Scientist: The target is a cyclase family protein from Actinomycetes.

Target sequence: MDRTADLPAVVVRVTGTGQRGIDAGVLAALQVRGAAVLLHTGDDARFGSPAYAEGAHFLTRAAASWLVSQEAALLGIDAVNIDDIADAERPAHSLLLGAGIPVVEHLTGLGQLPLSGARFTAVPLRIEGLGTIPVRAFARLPG

Starting minibinder: QNEYYFVLKKDKKTGEWKAYITKDPNFPLGDDDIKFPFDPTPRTYKKDGDIIIELPGILVLKNSPPIIFQ

This is the structural model for those sequences.
């Protein structure tokens, strides 16, 4: 529970780029240790239609490996999947979850956050036996 | 191999989303389905001097179930 609560949020904006893969080079200048790293792709604009998954952004294997090495506390994305859905190996899931870094998918509203300064919280519902848990996620900005 | 599906259905009259996790997406309102609140509309409001931004999402512990819109 506390691992997903009140984390410093770092927003990575990749909206308006033509590149689906979010690579380590995009992340390399960021300070991510202990942070909720929130990938703002804009894919959530297509939520509710088949287009949501078409051309979706994803985190590359190299980027996931880098985030593990830098001890990010959580990965969030406003897209259908943290991996490329065509990649049966699911390297971002394997690396992040294998390192104990929780992943939140299907976020919306990341465009309302600043790049830094917000605090991110995800509160899991108590549901036993699932590999996936719905959450109430929110960000807090000091007034 | 997918054991579960994340199914979202938008009520055409009210605009409300109904969300559940199910083993059978063709019959998603069975007794074994897990229903939960999920409003994908981001909301912003003030609470105790802070700005709160609601950011609906799904926490992945093991596998991402496929998402189905109905």
């Amino acid at each position: 529970m506390d691992r997903t609560a009140d984390l410093p949020a770092v927003v990575v904006r990749v909206t308006g780029t033509g590149q689906r893969g979010i690579d380590a080079g995009v992340l390399a200048a960021l300070q991510v240790r202990g942070a909720a790293v929130l990938l703002h792709t804009g894919d959530d604009a297509r939520f509710g239609s088949p287009a949501y998954a078409e051309g979706a952004h994803f985190l590359t294997r190299a980027a996931a490996s880098w985030l593990v090495s830098q001890e990010a506390a959580l990965l969030g994305i406003d897209a259908v999947n943290i991996d490329d859905i065509a990649d049966a190996e699911r390297p971002a899931h394997s690396l992040l979850l294998g390192a104990g870094i929780p992943v939140v998918e299907h976020l919306t509203g990341l465009g309302q956050l600043p790049l830094s300064g917000a605090r991110f919280t995800a509160v899991p519902l108590r549901i036993e036996g699932l590999g996936t848990i719905p959450v109430r996620a929110f960000a807090r900005l000091p007034g | 191999q997918n054991e579960y599906y994340f199914v979202l259905k938008k009520d055409k009259k009210t605009g409300e989303w109904k969300a559940y996790i199910t083993k059978d997406p063709n019959f998603p309102l069975g007794d074994d389905d897990i229903k939960f609140p999920f409003d994908p509309t981001p909301r912003t409001y003030k609470k105790d001097g802070d700005i709160i931004i609601e950011l609906p999402g799904i926490l992945v512990l093991k596998n991402s179930p496929p998402i189905i819109f109905q």

All the structures and binding outcomes here come from prediction rather than measurement.

The first round makes the replacement N63D in a binder loop. What happens?

Colleague: Predicted affinity is about the same, so the starting design remains the running best. The backbone of N63 hydrogen-bonds to target T132. Aspartate keeps that bond and adds a salt bridge with target R90 and a backbone hydrogen bond with G131. An acid suits a nearby arginine, but these contacts bring no clear advantage.

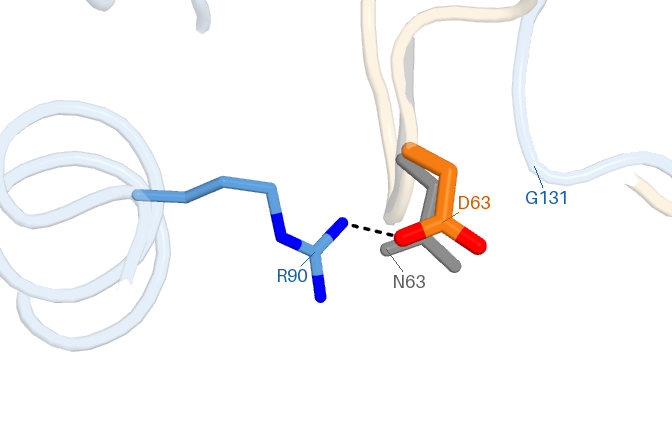
N63D, with the old side chain gray, the new one orange, and target R90 and G131 blue. These views use one predicted model apiece and draw its polar contacts as dashes; a bond that most other predictions lack is treated as absent in the text.

Scientist: What about F38Y in the binder's third strand, together with I51T, L59I and V60N in its fifth?

Colleague: The combination ranks better and becomes the running best. Y38 keeps the contact with target F47 and also reaches P134, while T51 preserves a backbone bond to target L141. I59 retains leucine's packing against target P102 and V135 and extends it to V104, P124 and I133.

Where valine rested against target V103 and E105, N60 keeps the backbone pairing with V103, adds hydrogen bonds to V103, E105 and T132, and touches L97. Fuller packing and new polar bonds may both help, though this round alone cannot divide the credit.

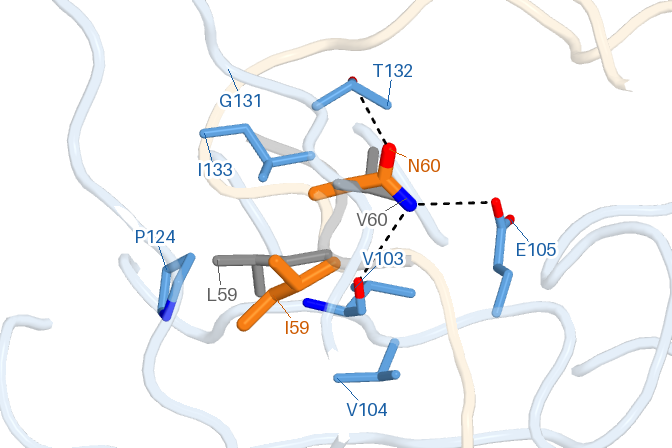
L59I and V60N among target V103, V104, E105, P124, T132 and I133.

Scientist: How does I53L fare, also in the binder's fifth strand?

Colleague: Predicted binding is weaker, and I53 stays. Both isomers lie against target Q112 and L113 and share a backbone hydrogen bond with A139. Some packing around target F47 and L130 rearranges elsewhere, but the contacts offer no clear explanation.

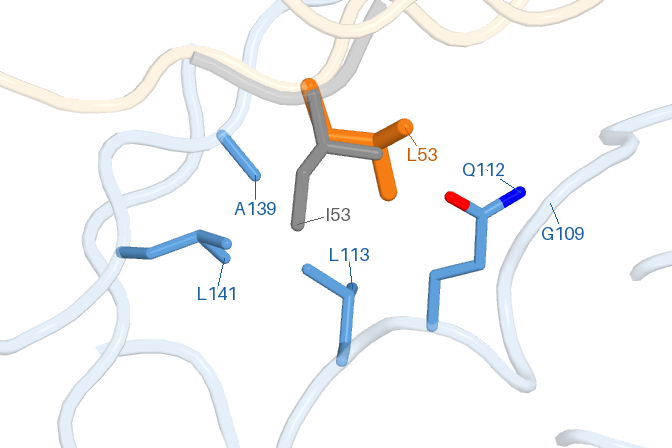
I53L beside target Q112, L113, A139 and L141.

Scientist: Suppose K47Q in the fourth strand comes with I53G, E54P and L55A in the fifth.

Colleague: That is a large predicted loss, and the set is dropped. No reliable bound arrangement emerges. In the running best, binder I53 and L55 supply hydrophobic packing, E54 pairs with target R136, and K47 sits near the like charge of target R140. Glycine and alanine remove bulk, and proline removes both a charge and a backbone hydrogen donor. These could undermine the binding strand, but their effects are not separated.

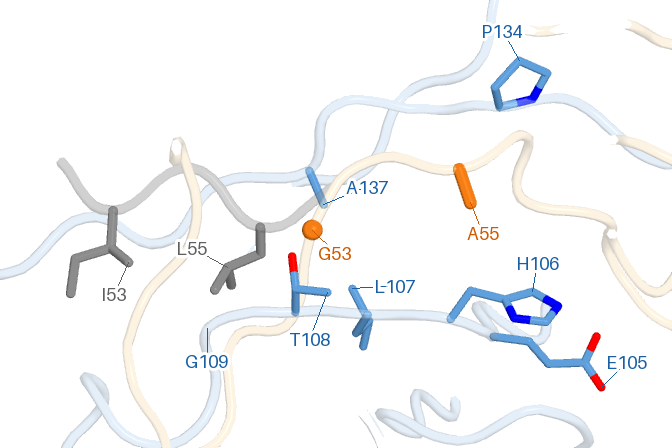
L55A and I53G, laid onto the earlier design's pose, near target T108, G109 and A137.

Scientist: And L55I alone?

Colleague: Predicted affinity falls, so leucine is retained. Binder L55 nestles among target G109, L110, F120 and A137. Isoleucine keeps the backbone bond to A137 but trades the L110 contact for T108 and F138. It is similarly hydrophobic, which suggests that branching next to the backbone gives the less suitable shape here.

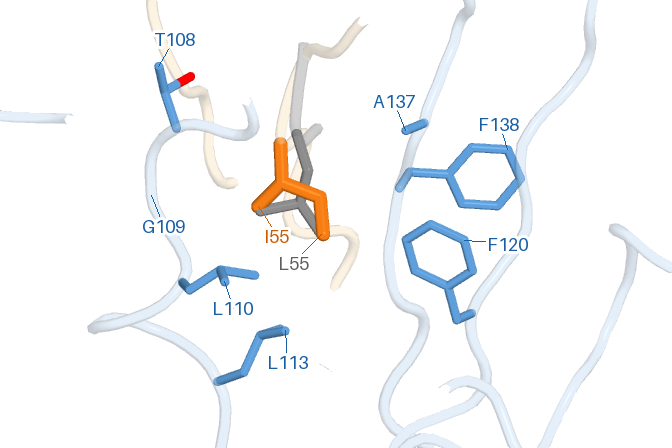
L55I with target T108, G109, L110, F120, A137 and F138.

Scientist: What does L55F do at that position?

Colleague: It ranks far worse and is set aside. The binder has no dependable placement, so there are no new contacts to interpret. Plausibly, the space that accepts leucine between target L110, F120 and A137 cannot accommodate a rigid aromatic ring.

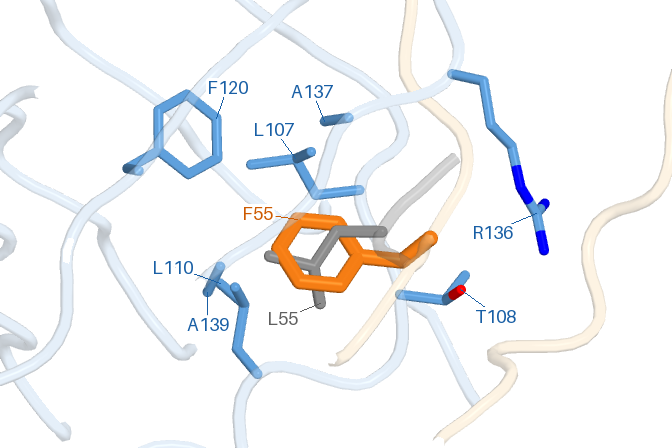
L55F near target L107, L110, F120 and A137.

Scientist: Further along that strand, how does G57Q turn out?

Colleague: It is predicted to destabilize the complex greatly, and glycine stays. Binder G57 makes a backbone hydrogen bond with target V135, whereas the glutamine variant cannot be placed with confidence. My inference is that the chains approach too closely here to leave room for glutamine's side chain.

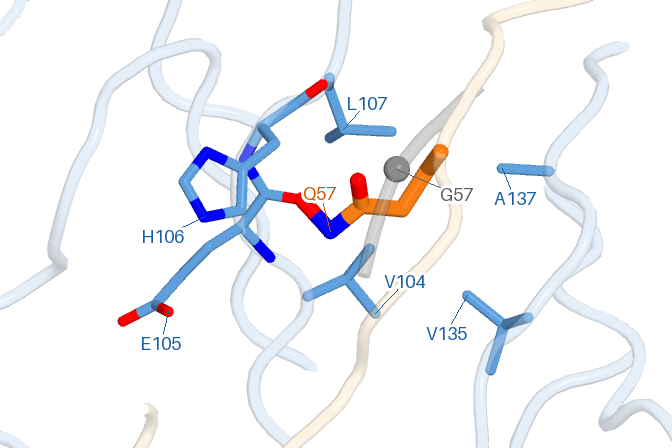
G57Q with target V104, E105, H106, L107 and V135.

Scientist: Back in the binder's third strand, what comes of Y38R?

Colleague: Predicted affinity falls sharply, so Y38 is kept. Tyrosine lies against target F47 and P134. Arginine still touches F47 and reaches target H106, hydrogen-bonding to its backbone, but gives up P134. Meanwhile, binder F69 loses its packing on F47 and H106. An aromatic ring may hold this cluster together in a way that a flexible, charged side chain cannot.

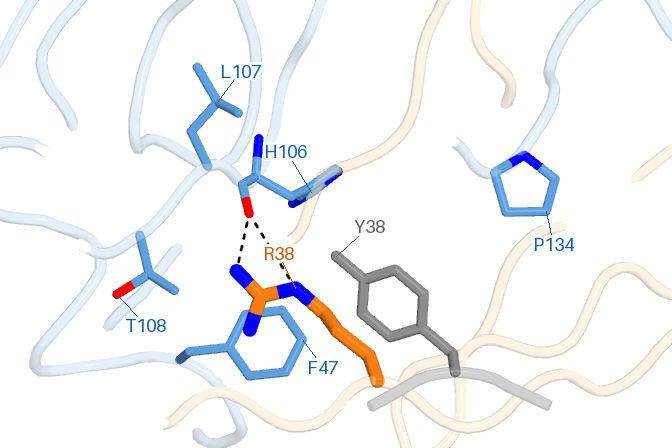
Y38R beside target F47, H106 and P134.

Scientist: What happens with L55N in the fifth strand?

Colleague: It gives a predicted loss and is not carried forward. Asparagine keeps the backbone bond to target A137 and exchanges leucine's packing for hydrogen bonds to the backbones of target T108, G109 and A139. Binder F69 also loses target H106. The new bonds probably do not repay the lost hydrophobic contact and the cost of taking an amide out of water.

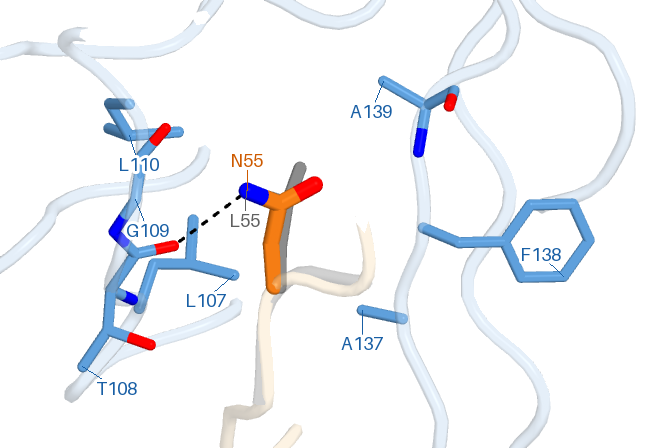
L55N among target T108, G109, L110, A137 and A139.

Scientist: How about F6I, in the binder's first strand?

Colleague: That ranks worse, leaving the running best unchanged. Phenylalanine reaches target T132 and P134, while isoleucine makes no lasting contact with the target. The shorter side chain seems unable to span the gap. Elsewhere, the fifth strand gains some packing and binder G49 loses its bond to target G143.

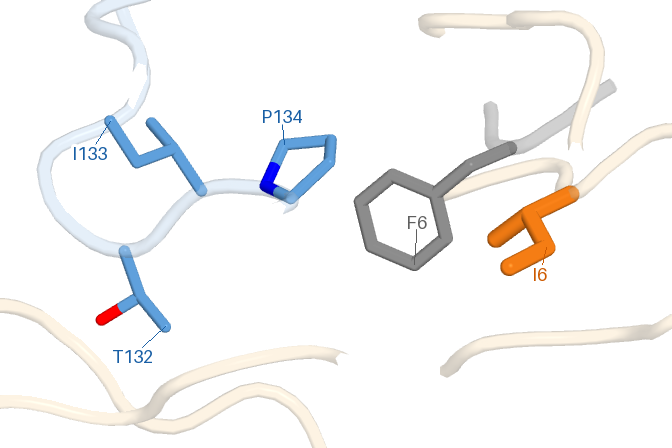
F6I with target T132, I133 and P134.

Scientist: I59L restores the starting residue in the fifth strand. What is the result?

Colleague: Predicted binding weakens, so I59 stays. Leucine touches target P102, P124 and V135 and keeps the backbone bond to I133, but no longer packs against V104 or I133. Neighbouring binder N60 also loses its contact with target L97 and its bond to T132. This isolates one replacement from the second round and suggests that isoleucine helps both by filling its own site and by positioning its neighbour.

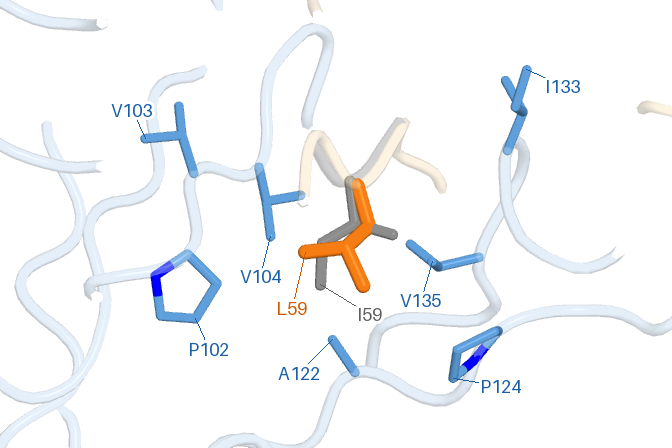
I59L among target P102, V104, P124, I133 and V135.

Scientist: What if T44I in the fourth strand is combined with D50Q, E54R and L55K in the fifth?

Colleague: The design ranks far worse, and none of these is kept. Its bound position is uncertain, so I can only reason from the old contacts. Binder T44 hydrogen-bonds to target Q112, and binder D50 and E54 form salt bridges with target R140 and R136. The replacements remove that hydroxyl and both acids, and introduce positive charges facing R136 and leucine's hydrophobic site. Any of these could contribute.

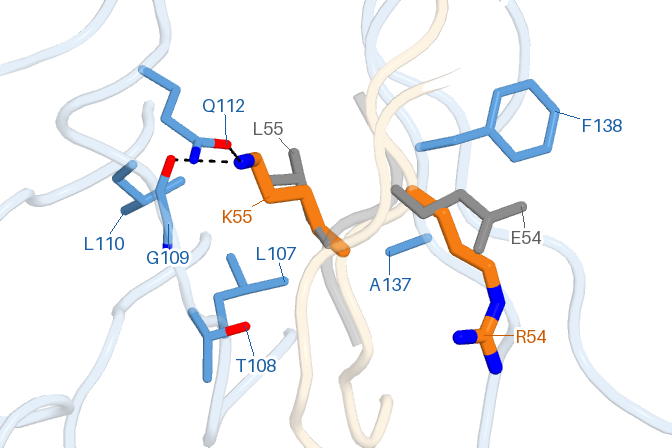
L55K and E54R near target G109, L110, Q112, A137 and F138.

Scientist: And E54W by itself?

Colleague: Predicted binding is much weaker, and glutamate remains. Tryptophan cannot reproduce the salt bridge with target R136, and no trustworthy complex emerges. The charge pair probably matters, although the bulky ring could also be responsible.

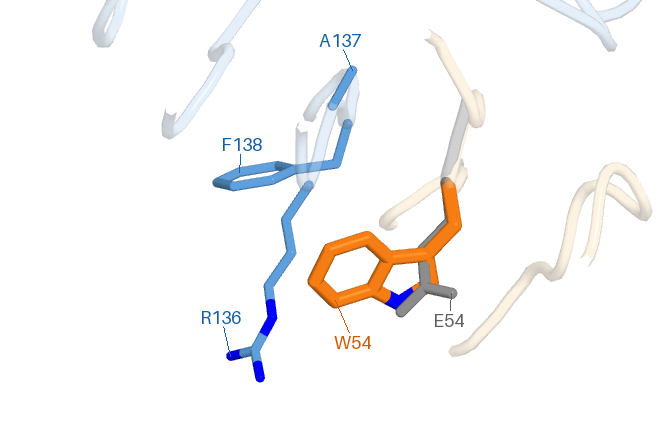
E54W beside target R136, A137 and F138.

Scientist: Still in the fifth strand, how does I59R compare with the running best?

Colleague: It is a large predicted loss, and isoleucine is retained. Binder I59 sits among the nonpolar side chains of target P102, V104, P124, I133 and V135. With arginine, the binder finds no convincing placement. A long, charged side chain is probably a poor match for this site in both size and chemistry.

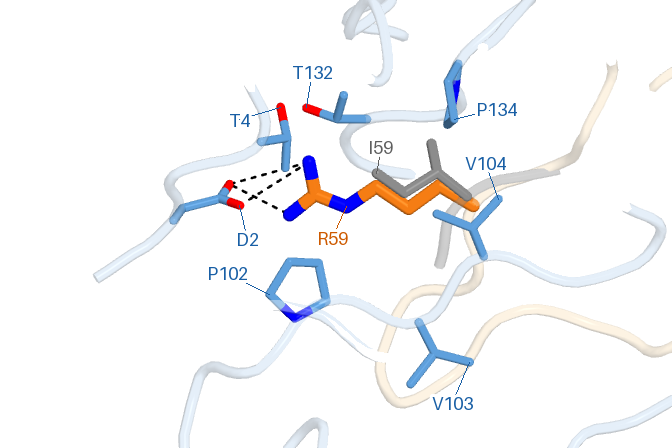
I59R with target P102, V103, V104, T132 and P134.

Scientist: What does G49T do, in the loop leading into the fifth strand?

Colleague: It is predicted to stabilize the complex and joins F38Y, I51T, L59I and V60N in the running best. Threonine makes the same backbone bond to target G143 as glycine. The new packing lies elsewhere: binder I21 meets target H106, binder I53 meets target L141, and binder L55 meets target L113. A less flexible loop may seat the strand better, though that is an inference.

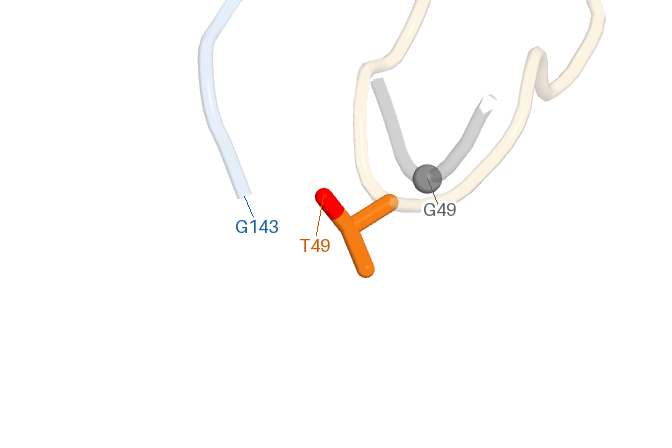
G49T next to target G143.

Scientist: How does I67V fare, in the loop near the binder's C terminus?

Colleague: Predicted affinity rises, and V67 is carried forward. Both side chains rest against target H106, so the smaller one is enough to keep that contact. Binder I21 loses its own contact with H106. These changes do not explain the improvement.

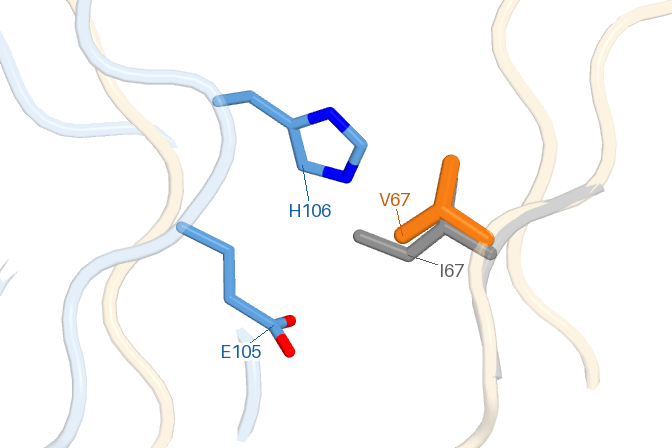
I67V beside target E105 and H106.

Scientist: What about I34L, in the third strand?

Colleague: It ranks about the same, and the running best keeps I34. Isoleucine only grazes target L130, and leucine has no persistent contact. Binder Y4 and W17 shift partners around target F47, G48 and L130. Position 34 appears peripheral enough to accept either isomer.

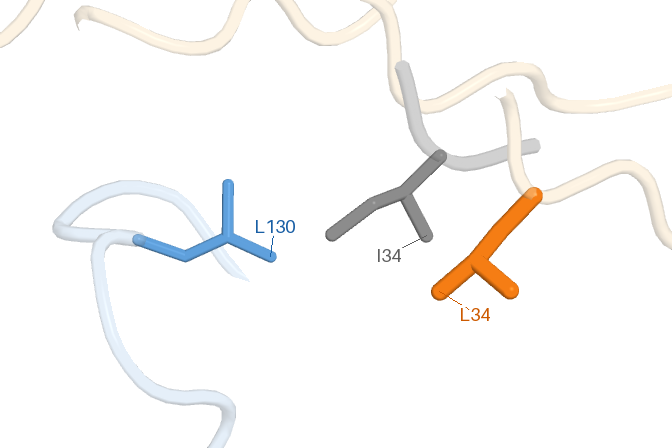
I34L with target L130.

Scientist: And E3K, in the binder's N-terminal loop?

Colleague: Predicted binding is stronger, so K3 enters the running best. Neither glutamate nor lysine touches the target consistently. Elsewhere, binder Y38 loses target F47, and binder T41 and P56 lose target R136. The replacement reverses a charge, but the contacts do not account for the gain.

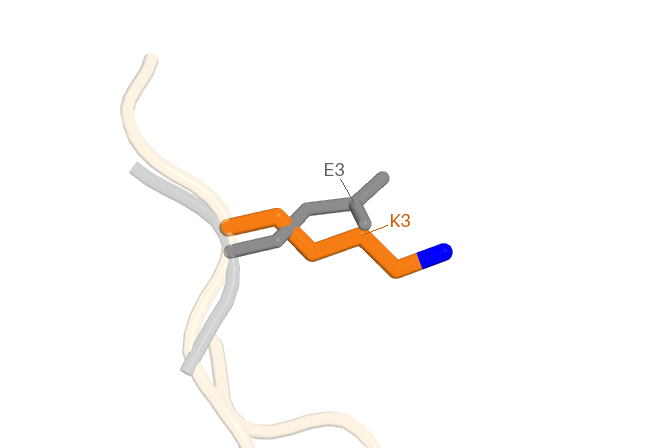
E3K, with no target residue close enough to be drawn.

Scientist: Which design is best overall?

Colleague: The one carrying E3K, F38Y, G49T, I51T, L59I, V60N and I67V. It ranks far better than the start, and its interface is predicted with confidence.

Final sequence: QNKYYFVLKKDKKTGEWKAYITKDPNFPLGDDDIKFPYDPTPRTYKKDTDTIIELPGIINLKNSPPVIFQ

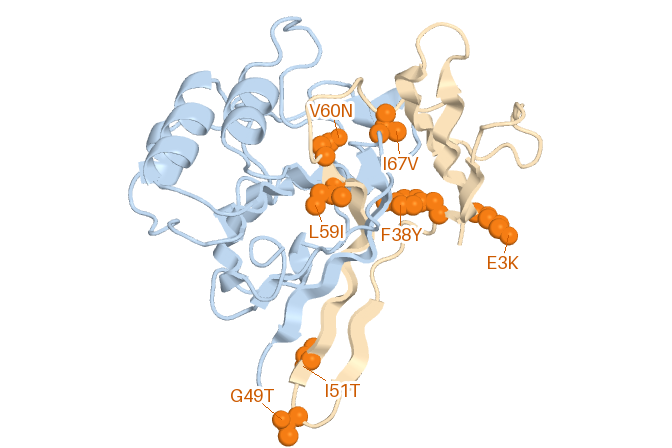
The whole final complex, with the target pale blue, the binder pale orange, and side chains that differ from the start as orange spheres.

Scientist: What does this target want from a binder?

Colleague: The predictions favor an extended strand, binder positions 50 to 60, whose backbone pairs with the target's. Along it they prefer isoleucine at 53, leucine at 55 against target L110 and F120, glycine at 57, and isoleucine at 59 against target V104 and I133. Shape matters, since exchanging leucine and isoleucine at 53, 55 or 59 lowers predicted affinity. The best design also has acids at 50 and 54 facing target R140 and R136, and a hydrogen-bonding asparagine at 60, though of these only 54 is varied alone.

Beyond the strand, the predictions favor aromatic rings at binder 6 and 38 against target P134, along with binder T49, V67 and K3, whose benefits are less well explained. They argue against polar or aromatic side chains at 55, added bulk at 57, arginine at 38 or 59, and trading the acid at 54 for a large ring.